Designing a nanobody against a GYD domain protein

The target, a GYD domain-containing protein from Nisaea sp., has this sequence: MGVYILRAKWGPEAFKGVLANPADRRGPVEKLMAANKLTLRDMFYSPDRRETVMICEGHYDDVTAYTMIGFATGAFQDTTIENLISTEAMTAAMVSAQKRASAYSAPNEDEIDRILLEE

The starting nanobody has this sequence: DVQLVESGGGLVQPGGSLRLSCAASGRTSSILDSGWFRQAPGKAREFVVAIASFGITFDAVSLEGRFTISRDNAKNTVYLQINSLRPEDTAVYYCASSKRLWIPFGYHPSQMDYWGQGTLVTVSS

Predicted complex (target, then binder):
């Protein structure tokens, strides 16, 4: 289970549909994601990049399947997937890195760092 | 290699209801989106409602939910239920379908791959 940001490029004809019938597309996208066992957390457009930006939660394999379906059906030309971690998970990673760094001696090491490693 | 045939048009009273049918034949497994468009005299063809192959529907906001699409996969038939009919709903109604999935973007006539011949709905004033 993870949190992902998806950036899905629009095809050349996408803007014609947007201009012809403006409407909020969150509902349909949310249902499409739910059919793939994904939970849509939020959705944005980036018109400057011609992208739909989706933040979702689920298993990476299901995210991958969702992007394959979108590409194969012509809904999007290109989609990137980026895994995100929570601030709590990142804090835990920082604490772990701090402990591991303290265990190492560097050629120009600070004496305090040496003492902490020996304790 | 897909044929679409509409039926069910006719003359109705304001406030009435009508159900249109669109029977598909041929290589229907290639269809990912199906929908209805309409064209009033002297106007451009406009989007009404669509249904994606997995069942999600999308309608034009300006139509205030009066138009409902449904599908019978066993019969390869798509239905349009029109309620609370108004004189401005008078138009030729066209069934259309696409080999691409357009539901995240909305629907424009140029995006449709197959068209029916249309069925006339007249709402008396």
């Amino acid at each position: 289970m993870g949190v992902y940001i998806l950036r899905a490029k629009w095809g050349p004809e996408a803007f014609k549909g947007v201009l012809a019938n403006p409407a909020d597309r969150r509902g349909p996208v949310e249902k499409l994601m739910a059919a793939n066992k994904l939970t849509l957390r939020d959705m944005f457009y980036s018109p400057d990049r011609r992208e739909t930006v989706m933040i979702c939660e689920g298993h990476y394999d299901d995210v991958t399947a969702y992007t394959m379906i979108g590409f194969a059906t012509g809904a999007f030309q290109d989609t990137t997937i980026e895994n995100l971690i929570s601030t709590e998970a990142m804090t835990a990673a920082m604490v772990s890195a701090q402990k591991r760094a303290s265990a190492y001696s560097a050629p120009n090491e600070d004496e305090i760092d040496r003492i902490l490693l020996e304790e | 290699d897909v044929q679409l045939v509409e039926s069910g048009g006719g003359l109705v009273q304001p406030g009435g209801s009508l159900r249109l049918s669109c029977a598909a034949s041929g290589r229907t497994s290639s269809i990912l989106d199906s929908g209805w468009f309409r064209q009033a005299p002297g106007k451009a063809r406009e989007f009404v409602v669509a249904i994606a192959s997995f069942g999600i529907t999308f309608d034009a906001v300006s139509l205030e939910g009066r138009f409902t699409i449904s599908r019978d996969n066993a019969k390869n038939t798509v239905y349009l239920q029109i309620n609370s009919l108004r004189p401005e709903d008078t138009a030729v109604y066209y069934c259309a379908s696409s080999k691409r999935l357009w539901i995240p973007f909305g629907y424009h006539p140029s995006q449709m791959d197959y068209w029916g011949q249309g069925t006339l709905v007249t709402v008396s004033s």

The site is mostly helix and loop, and includes target residues from Lys9 to Asn36, together with Tyr66 and the stretch from Ala72 to Phe76. Numbering is sequential along each chain and follows no antibody scheme. All structures and mutation effects here are inferred by computer modelling, not measured.

Design 1. Binder Gly106 to Asn and Tyr107 to Gly both alter CDR3. The starting nanobody has no reliable pose, so neither old residue has assignable contacts. The variant is predicted to associate less readily than the start. It also lacks a dependable pose, leaving no contacts to explain the difference.

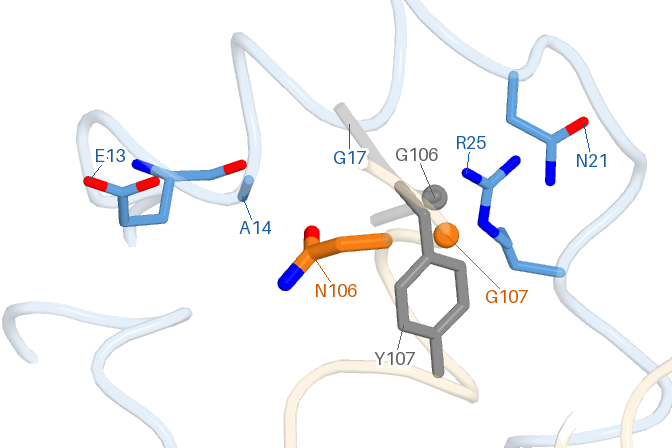
Gly106 to Asn and Tyr107 to Gly near target Gly17, Asn21 and Arg25, with old side chains gray, new ones orange and target residues blue. The close-ups each come from a single predicted structure, whose polar contacts are dashed; the discussion ignores those that don't recur across predictions.

Design 2. Binder Pro104 to Tyr and Phe105 to Tyr change neighboring CDR3 positions in the same unplaced starting design. Our calculations indicate that the pair strongly favors complex formation, and both mutations are carried forward. Tyr104 packs against target Val29, Leu32, Ala75 and Phe76 and hydrogen-bonds to Tyr66. Tyr105 rests on target Trp10, Ala14 and Ala75 and hydrogen-bonds to the Ala75 backbone, while its own backbone bonds to Arg25 and the Val18 backbone. Tyrosine probably suits this largely hydrophobic surface by pairing a broad ring with a polar tip, though the credit cannot be divided between the mutations.

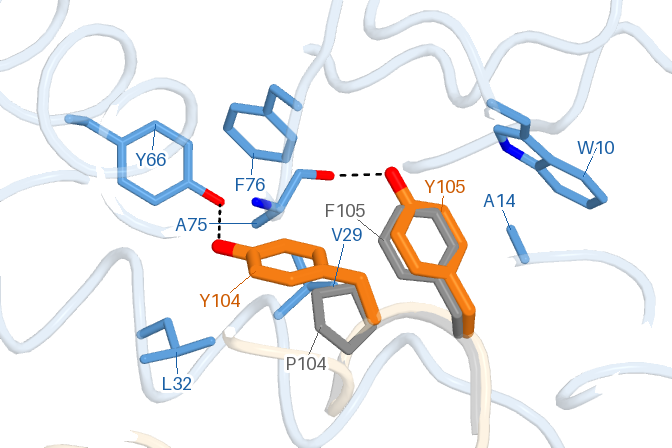
Pro104 to Tyr and Phe105 to Tyr among target Trp10, Val29, Leu32, Tyr66, Ala75 and Phe76.

Design 3. Binder Gly106 to Ser replaces a CDR3 residue that only grazes target Gly17, Asn21 and Arg25. Were the binder to take on this mutation, the predicted result would be a large loss of binding. The pose becomes uncertain. There may be no room for a side chain, or the loop may need backbone angles that favor glycine.

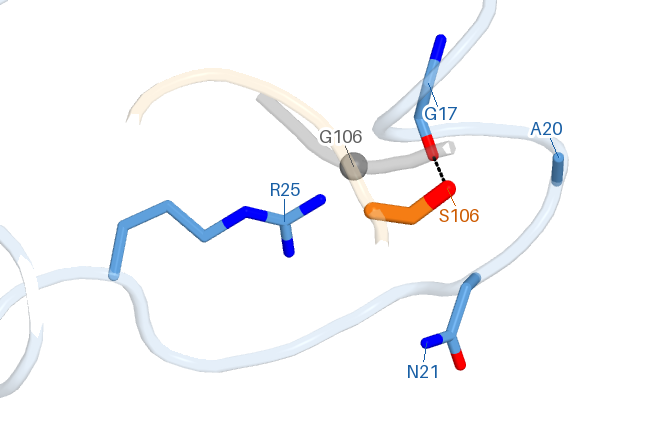
Gly106 to Ser beside target Gly17, Asn21 and Arg25.

Design 4. Binder Tyr105 to Leu exchanges the ring lying on target Trp10, Ala14 and Ala75 for a branched aliphatic group. This variant is expected to associate less readily than the best design so far. Leu105 keeps only the packing on Ala14 and the backbone bond to Val18, and binder Phe54 loses contact with target Ala35. Leucine apparently covers too little surface, and it has no hydroxyl to offer.

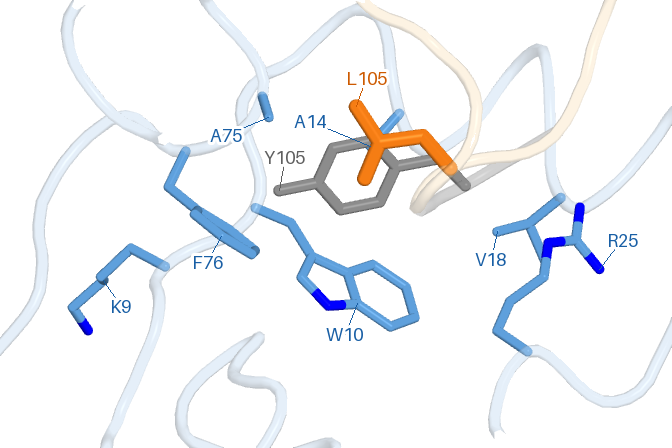
Tyr105 to Leu with target Trp10, Ala14, Val18, Arg25 and Ala75.

Design 5. Binder Phe54 to Tyr in CDR2 comes with Leu101 to Ile in CDR3. Phe54 sits against target Leu32 and Ala35, while Leu101 touches Thr73 and Ala75 and shares a backbone hydrogen bond with Thr73. The calculations indicate that the pair strongly disfavors complex formation. No reliable pose remains. The added hydroxyl may be awkward on a nonpolar patch, or isoleucine's branch may crowd the backbone bond.

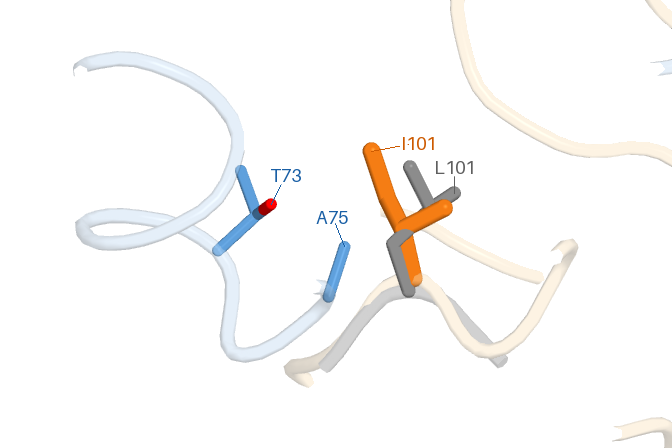
Leu101 to Ile next to target Thr73 and Ala75.

Design 6. Binder Tyr107 to Phe removes a hydroxyl from a CDR3 residue whose backbone hydrogen-bonds to target Asn21. With this mutation, the binder would suffer a large predicted loss of binding. The model can no longer place it with confidence. The contacts do not explain this, since phenylalanine could make the same backbone bond.

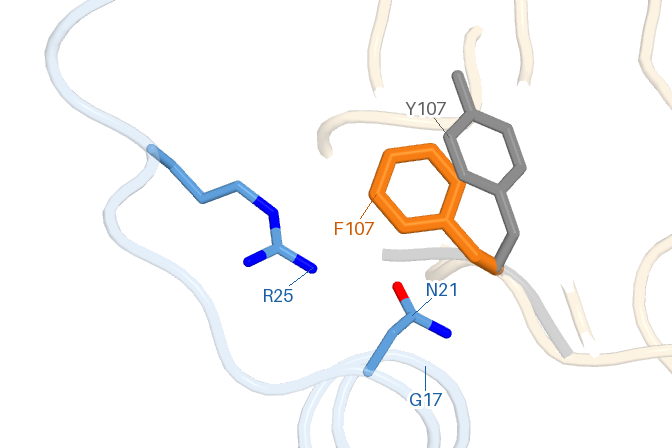
Tyr107 to Phe, laid onto the earlier design's pose, near target Gly17, Asn21 and Arg25.

Design 7. Binder Leu32 to Tyr in CDR1 comes with Phe58 to Gln in CDR2. The leucine touches target Thr73, and the phenylalanine lies against Ala23 and Arg25. The variant is predicted to associate more readily than the best design so far, and both mutations are kept. Tyr32 still contacts Thr73, and Gln58 both touches and hydrogen-bonds to Arg25, although binder Tyr107 loses its bond to Asn21. An amide is a plausible partner for arginine, but neither mutation is tested alone.

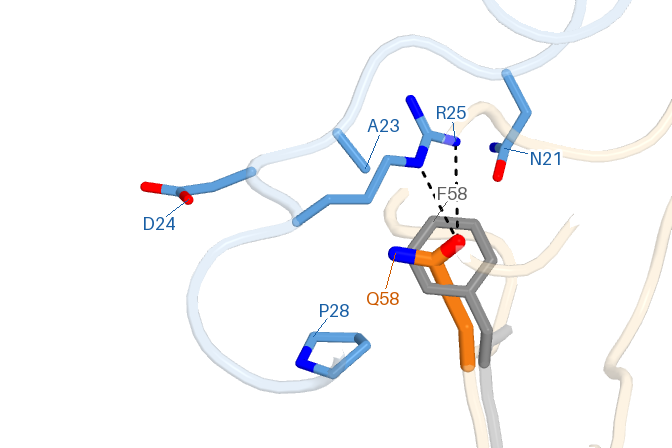
Phe58 to Gln beside target Ala23, Arg25 and Pro28.

Design 8. Binder Asp59 to Glu in CDR2 comes with Ile103 to Ser in CDR3. Asp59 just brushes target Asn21, and Ile103 rests on Pro28. Our calculations indicate that these mutations strongly disfavor complex formation. The pose is no longer dependable. A small polar serine probably gives up useful hydrophobic packing, though the longer acid could also contribute.

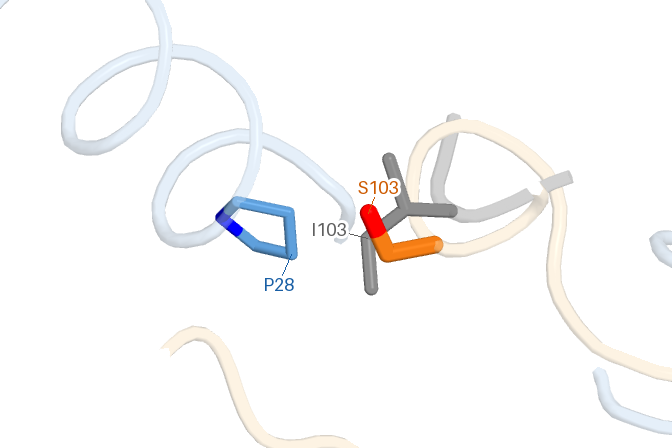
Ile103 to Ser beside target Pro28.

Design 9. Binder Ile103 to Leu moves the branch point of a side chain that rests only on target Pro28. Were the binder to adopt it, the predicted result would be improved binding, and the mutation is carried forward. Leu103 reaches target Val29 and Leu32 as well as Pro28, and binder Tyr107 regains its bond to Asn21. The two side chains are isomers, so the gain probably reflects a shape better matched to this helix face.

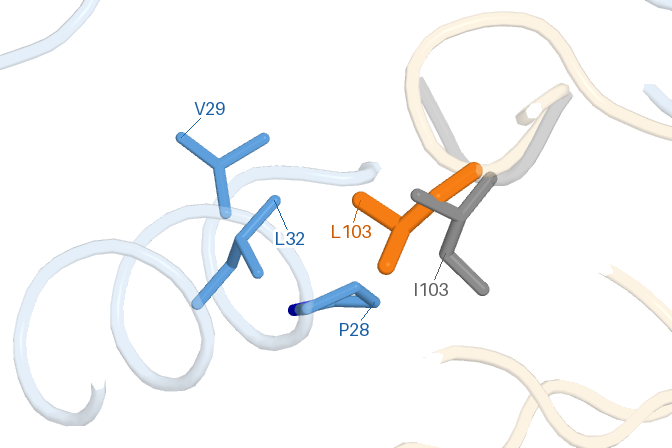
Ile103 to Leu against target Pro28, Val29 and Leu32.

Design 10. Binder Ile56 to Val in CDR2 comes with Gly106 to Leu. Ile56 packs against target Pro28, Lys31 and Leu32, while Gly106 skims Gly17 and Arg25. The variant is expected to associate far less readily than the best design so far. It has no trustworthy pose. Design 3 makes the loss of glycine a likely cause, although valine may also be too short.

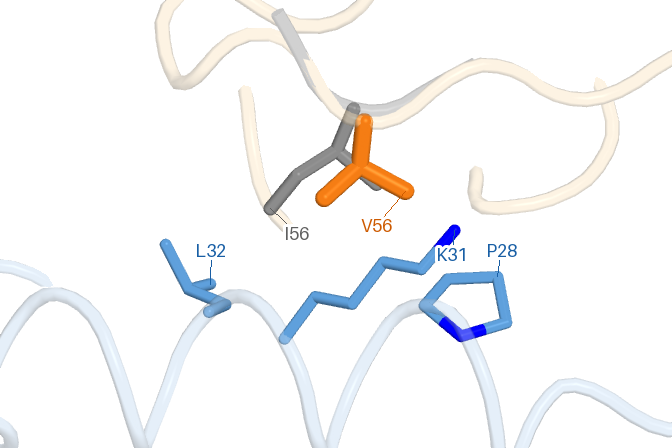
Ile56 to Val, laid onto the earlier design's pose, near target Pro28, Lys31 and Leu32.

Design 11. Binder Leu103 to Ile and Tyr105 to Phe restore two starting residues. Leu103 covers target Pro28, Val29 and Leu32, and Tyr105 lies on Trp10, Ala14 and Ala75. The calculations indicate that the pair strongly disfavors complex formation. Ile103 touches only Pro28, which binder Gln58 no longer contacts. Phe105 packs on target Trp10, Ala14, Val18 and Phe76 and keeps its own backbone bonds, but lacks the hydrogen bond to Ala75. Reversing design 9 probably explains part of the loss, and the missing hydroxyl may add to it.

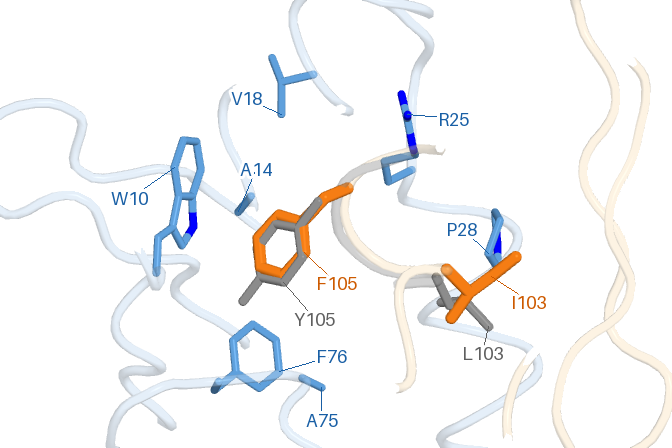
Leu103 to Ile and Tyr105 to Phe with target Trp10, Ala14, Pro28, Ala75 and Phe76.

Design 12. Binder Tyr105 to Val shortens the residue that links target Trp10 and Ala14 with Ala75. Were the binder to carry this mutation, a loss of binding would be expected. Val105 retains Trp10, Ala14 and the backbone bond to Val18, but loses Ala75 and Arg25, and binder Tyr107 loses its bond to Asn21. As with leucine, a smaller nonpolar group seems to do only part of tyrosine's job.

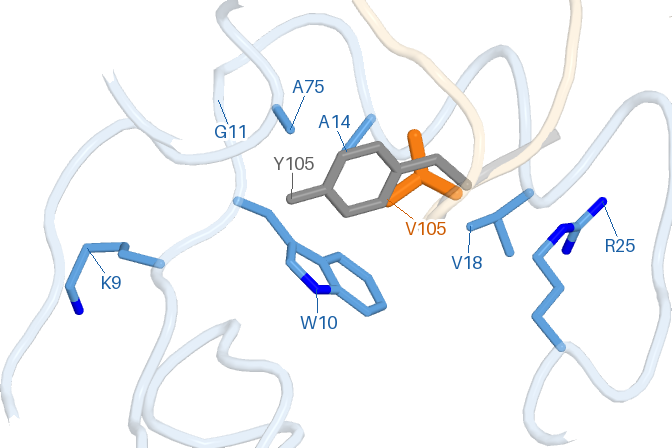
Tyr105 to Val with target Trp10, Ala14, Val18, Arg25 and Ala75.

Design 13. Binder Thr57 to Asp in CDR2 comes with Tyr105 to Asp. Thr57 has no consistent target contact, while Tyr105 packs on target Trp10, Ala14 and Ala75. The variant is predicted to associate far less readily than the best design so far. No reliable pose emerges. Putting a charge into the hydrophobic site of Tyr105 is the likelier cause, though the two mutations are not separated.

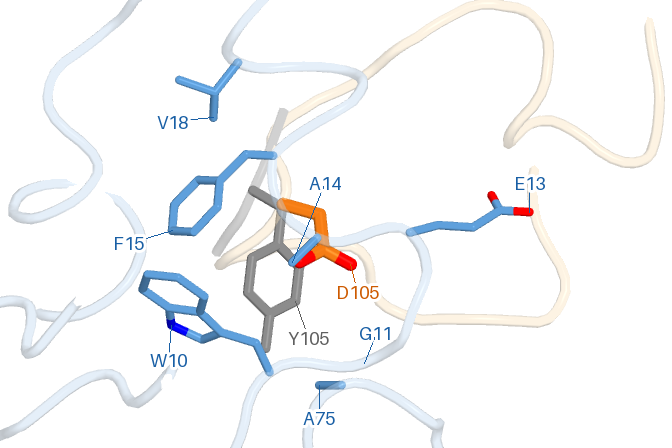
Tyr105 to Asp near target Trp10, Ala14, Val18 and Ala75.

Design 14. Binder Arg100 to Asp reverses the charge of a CDR3 residue that lies against target Gly74 and hydrogen-bonds to its backbone. Our calculations indicate that this strongly disfavors complex formation. The binder's position becomes uncertain. Aspartate is short and cannot donate a side-chain hydrogen bond, and its charge may be unwelcome near target Glu13.

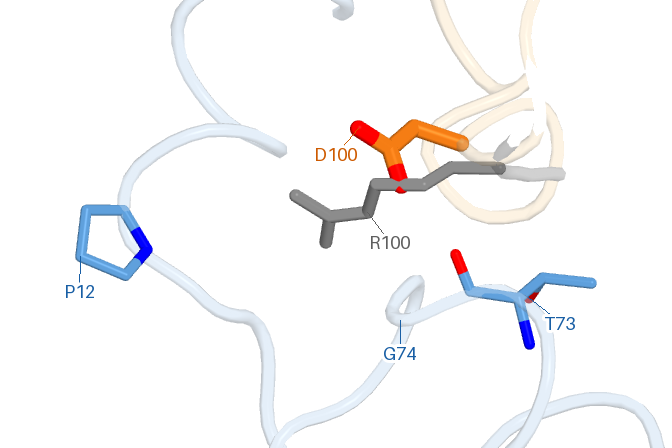
Arg100 to Asp near target Pro12, Thr73 and Gly74.

Design 15. Binder Arg100 to Lys comes with Ser110 to Val, also in CDR3. Arg100 bonds to the target Gly74 backbone, while Ser110 lightly touches Glu13 and Lys16. Were the binder to take on both, predicted binding would be about unchanged, and neither is kept. Lys100 loses Gly74 and only grazes target Glu13 and Thr73, while Val110 packs against Lys16. A long positive side chain may suffice at position 100, or the new packing may offset a loss.

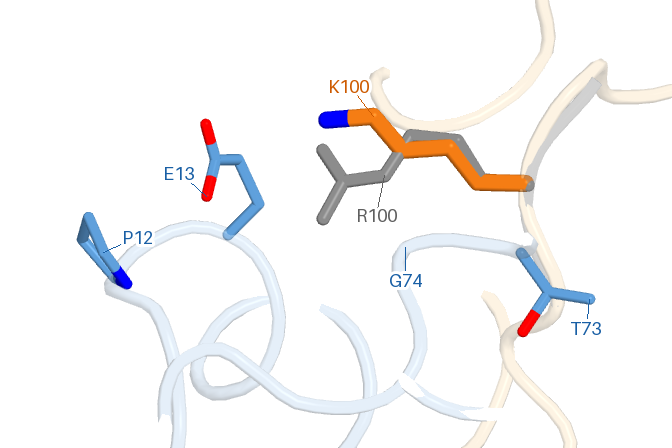
Arg100 to Lys near target Glu13, Thr73 and Gly74.

Design 9 is the best overall, with a confidently modelled interface and far better predicted binding than the start. It carries Leu32 to Tyr, Phe58 to Gln, Ile103 to Leu, Pro104 to Tyr and Phe105 to Tyr.

Its sequence is: DVQLVESGGGLVQPGGSLRLSCAASGRTSSIYDSGWFRQAPGKAREFVVAIASFGITQDAVSLEGRFTISRDNAKNTVYLQINSLRPEDTAVYYCASSKRLWLYYGYHPSQMDYWGQGTLVTVSS

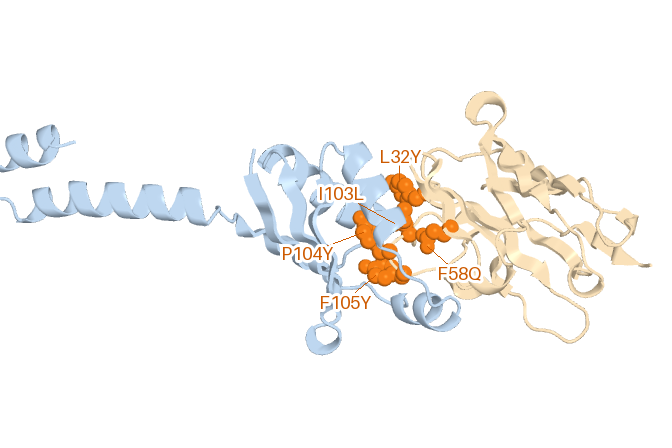
The final complex, with the target pale blue, the binder pale orange and side chains that differ from the start as orange spheres.

The predictions favor a binder whose CDR3 covers the target's hydrophobic surface and anchors itself with hydrogen bonds. At the center, they favor leucine at binder position 103 against target Pro28, Val29 and Leu32, tyrosine at 104 reaching target Phe76 and Tyr66, and tyrosine at 105 spanning target Trp10 to the Ala75 backbone. They also favor keeping binder Gly106 and Tyr107, and a long positive side chain at 100.

Around this core, binder Leu101 and Tyr32 meet target Thr73, binder Phe54 and Ile56 meet target Leu32, and binder Gln58 bonds to target Arg25. Support for these choices is weaker because each is tested only in a pair.

The predictions argue against a side chain at binder position 106, smaller residues at 105, an acid at 100 and isoleucine in place of leucine at 103. Even removing the hydroxyl of binder Tyr107 is disfavored, so chemical similarity alone is a poor guide at this interface.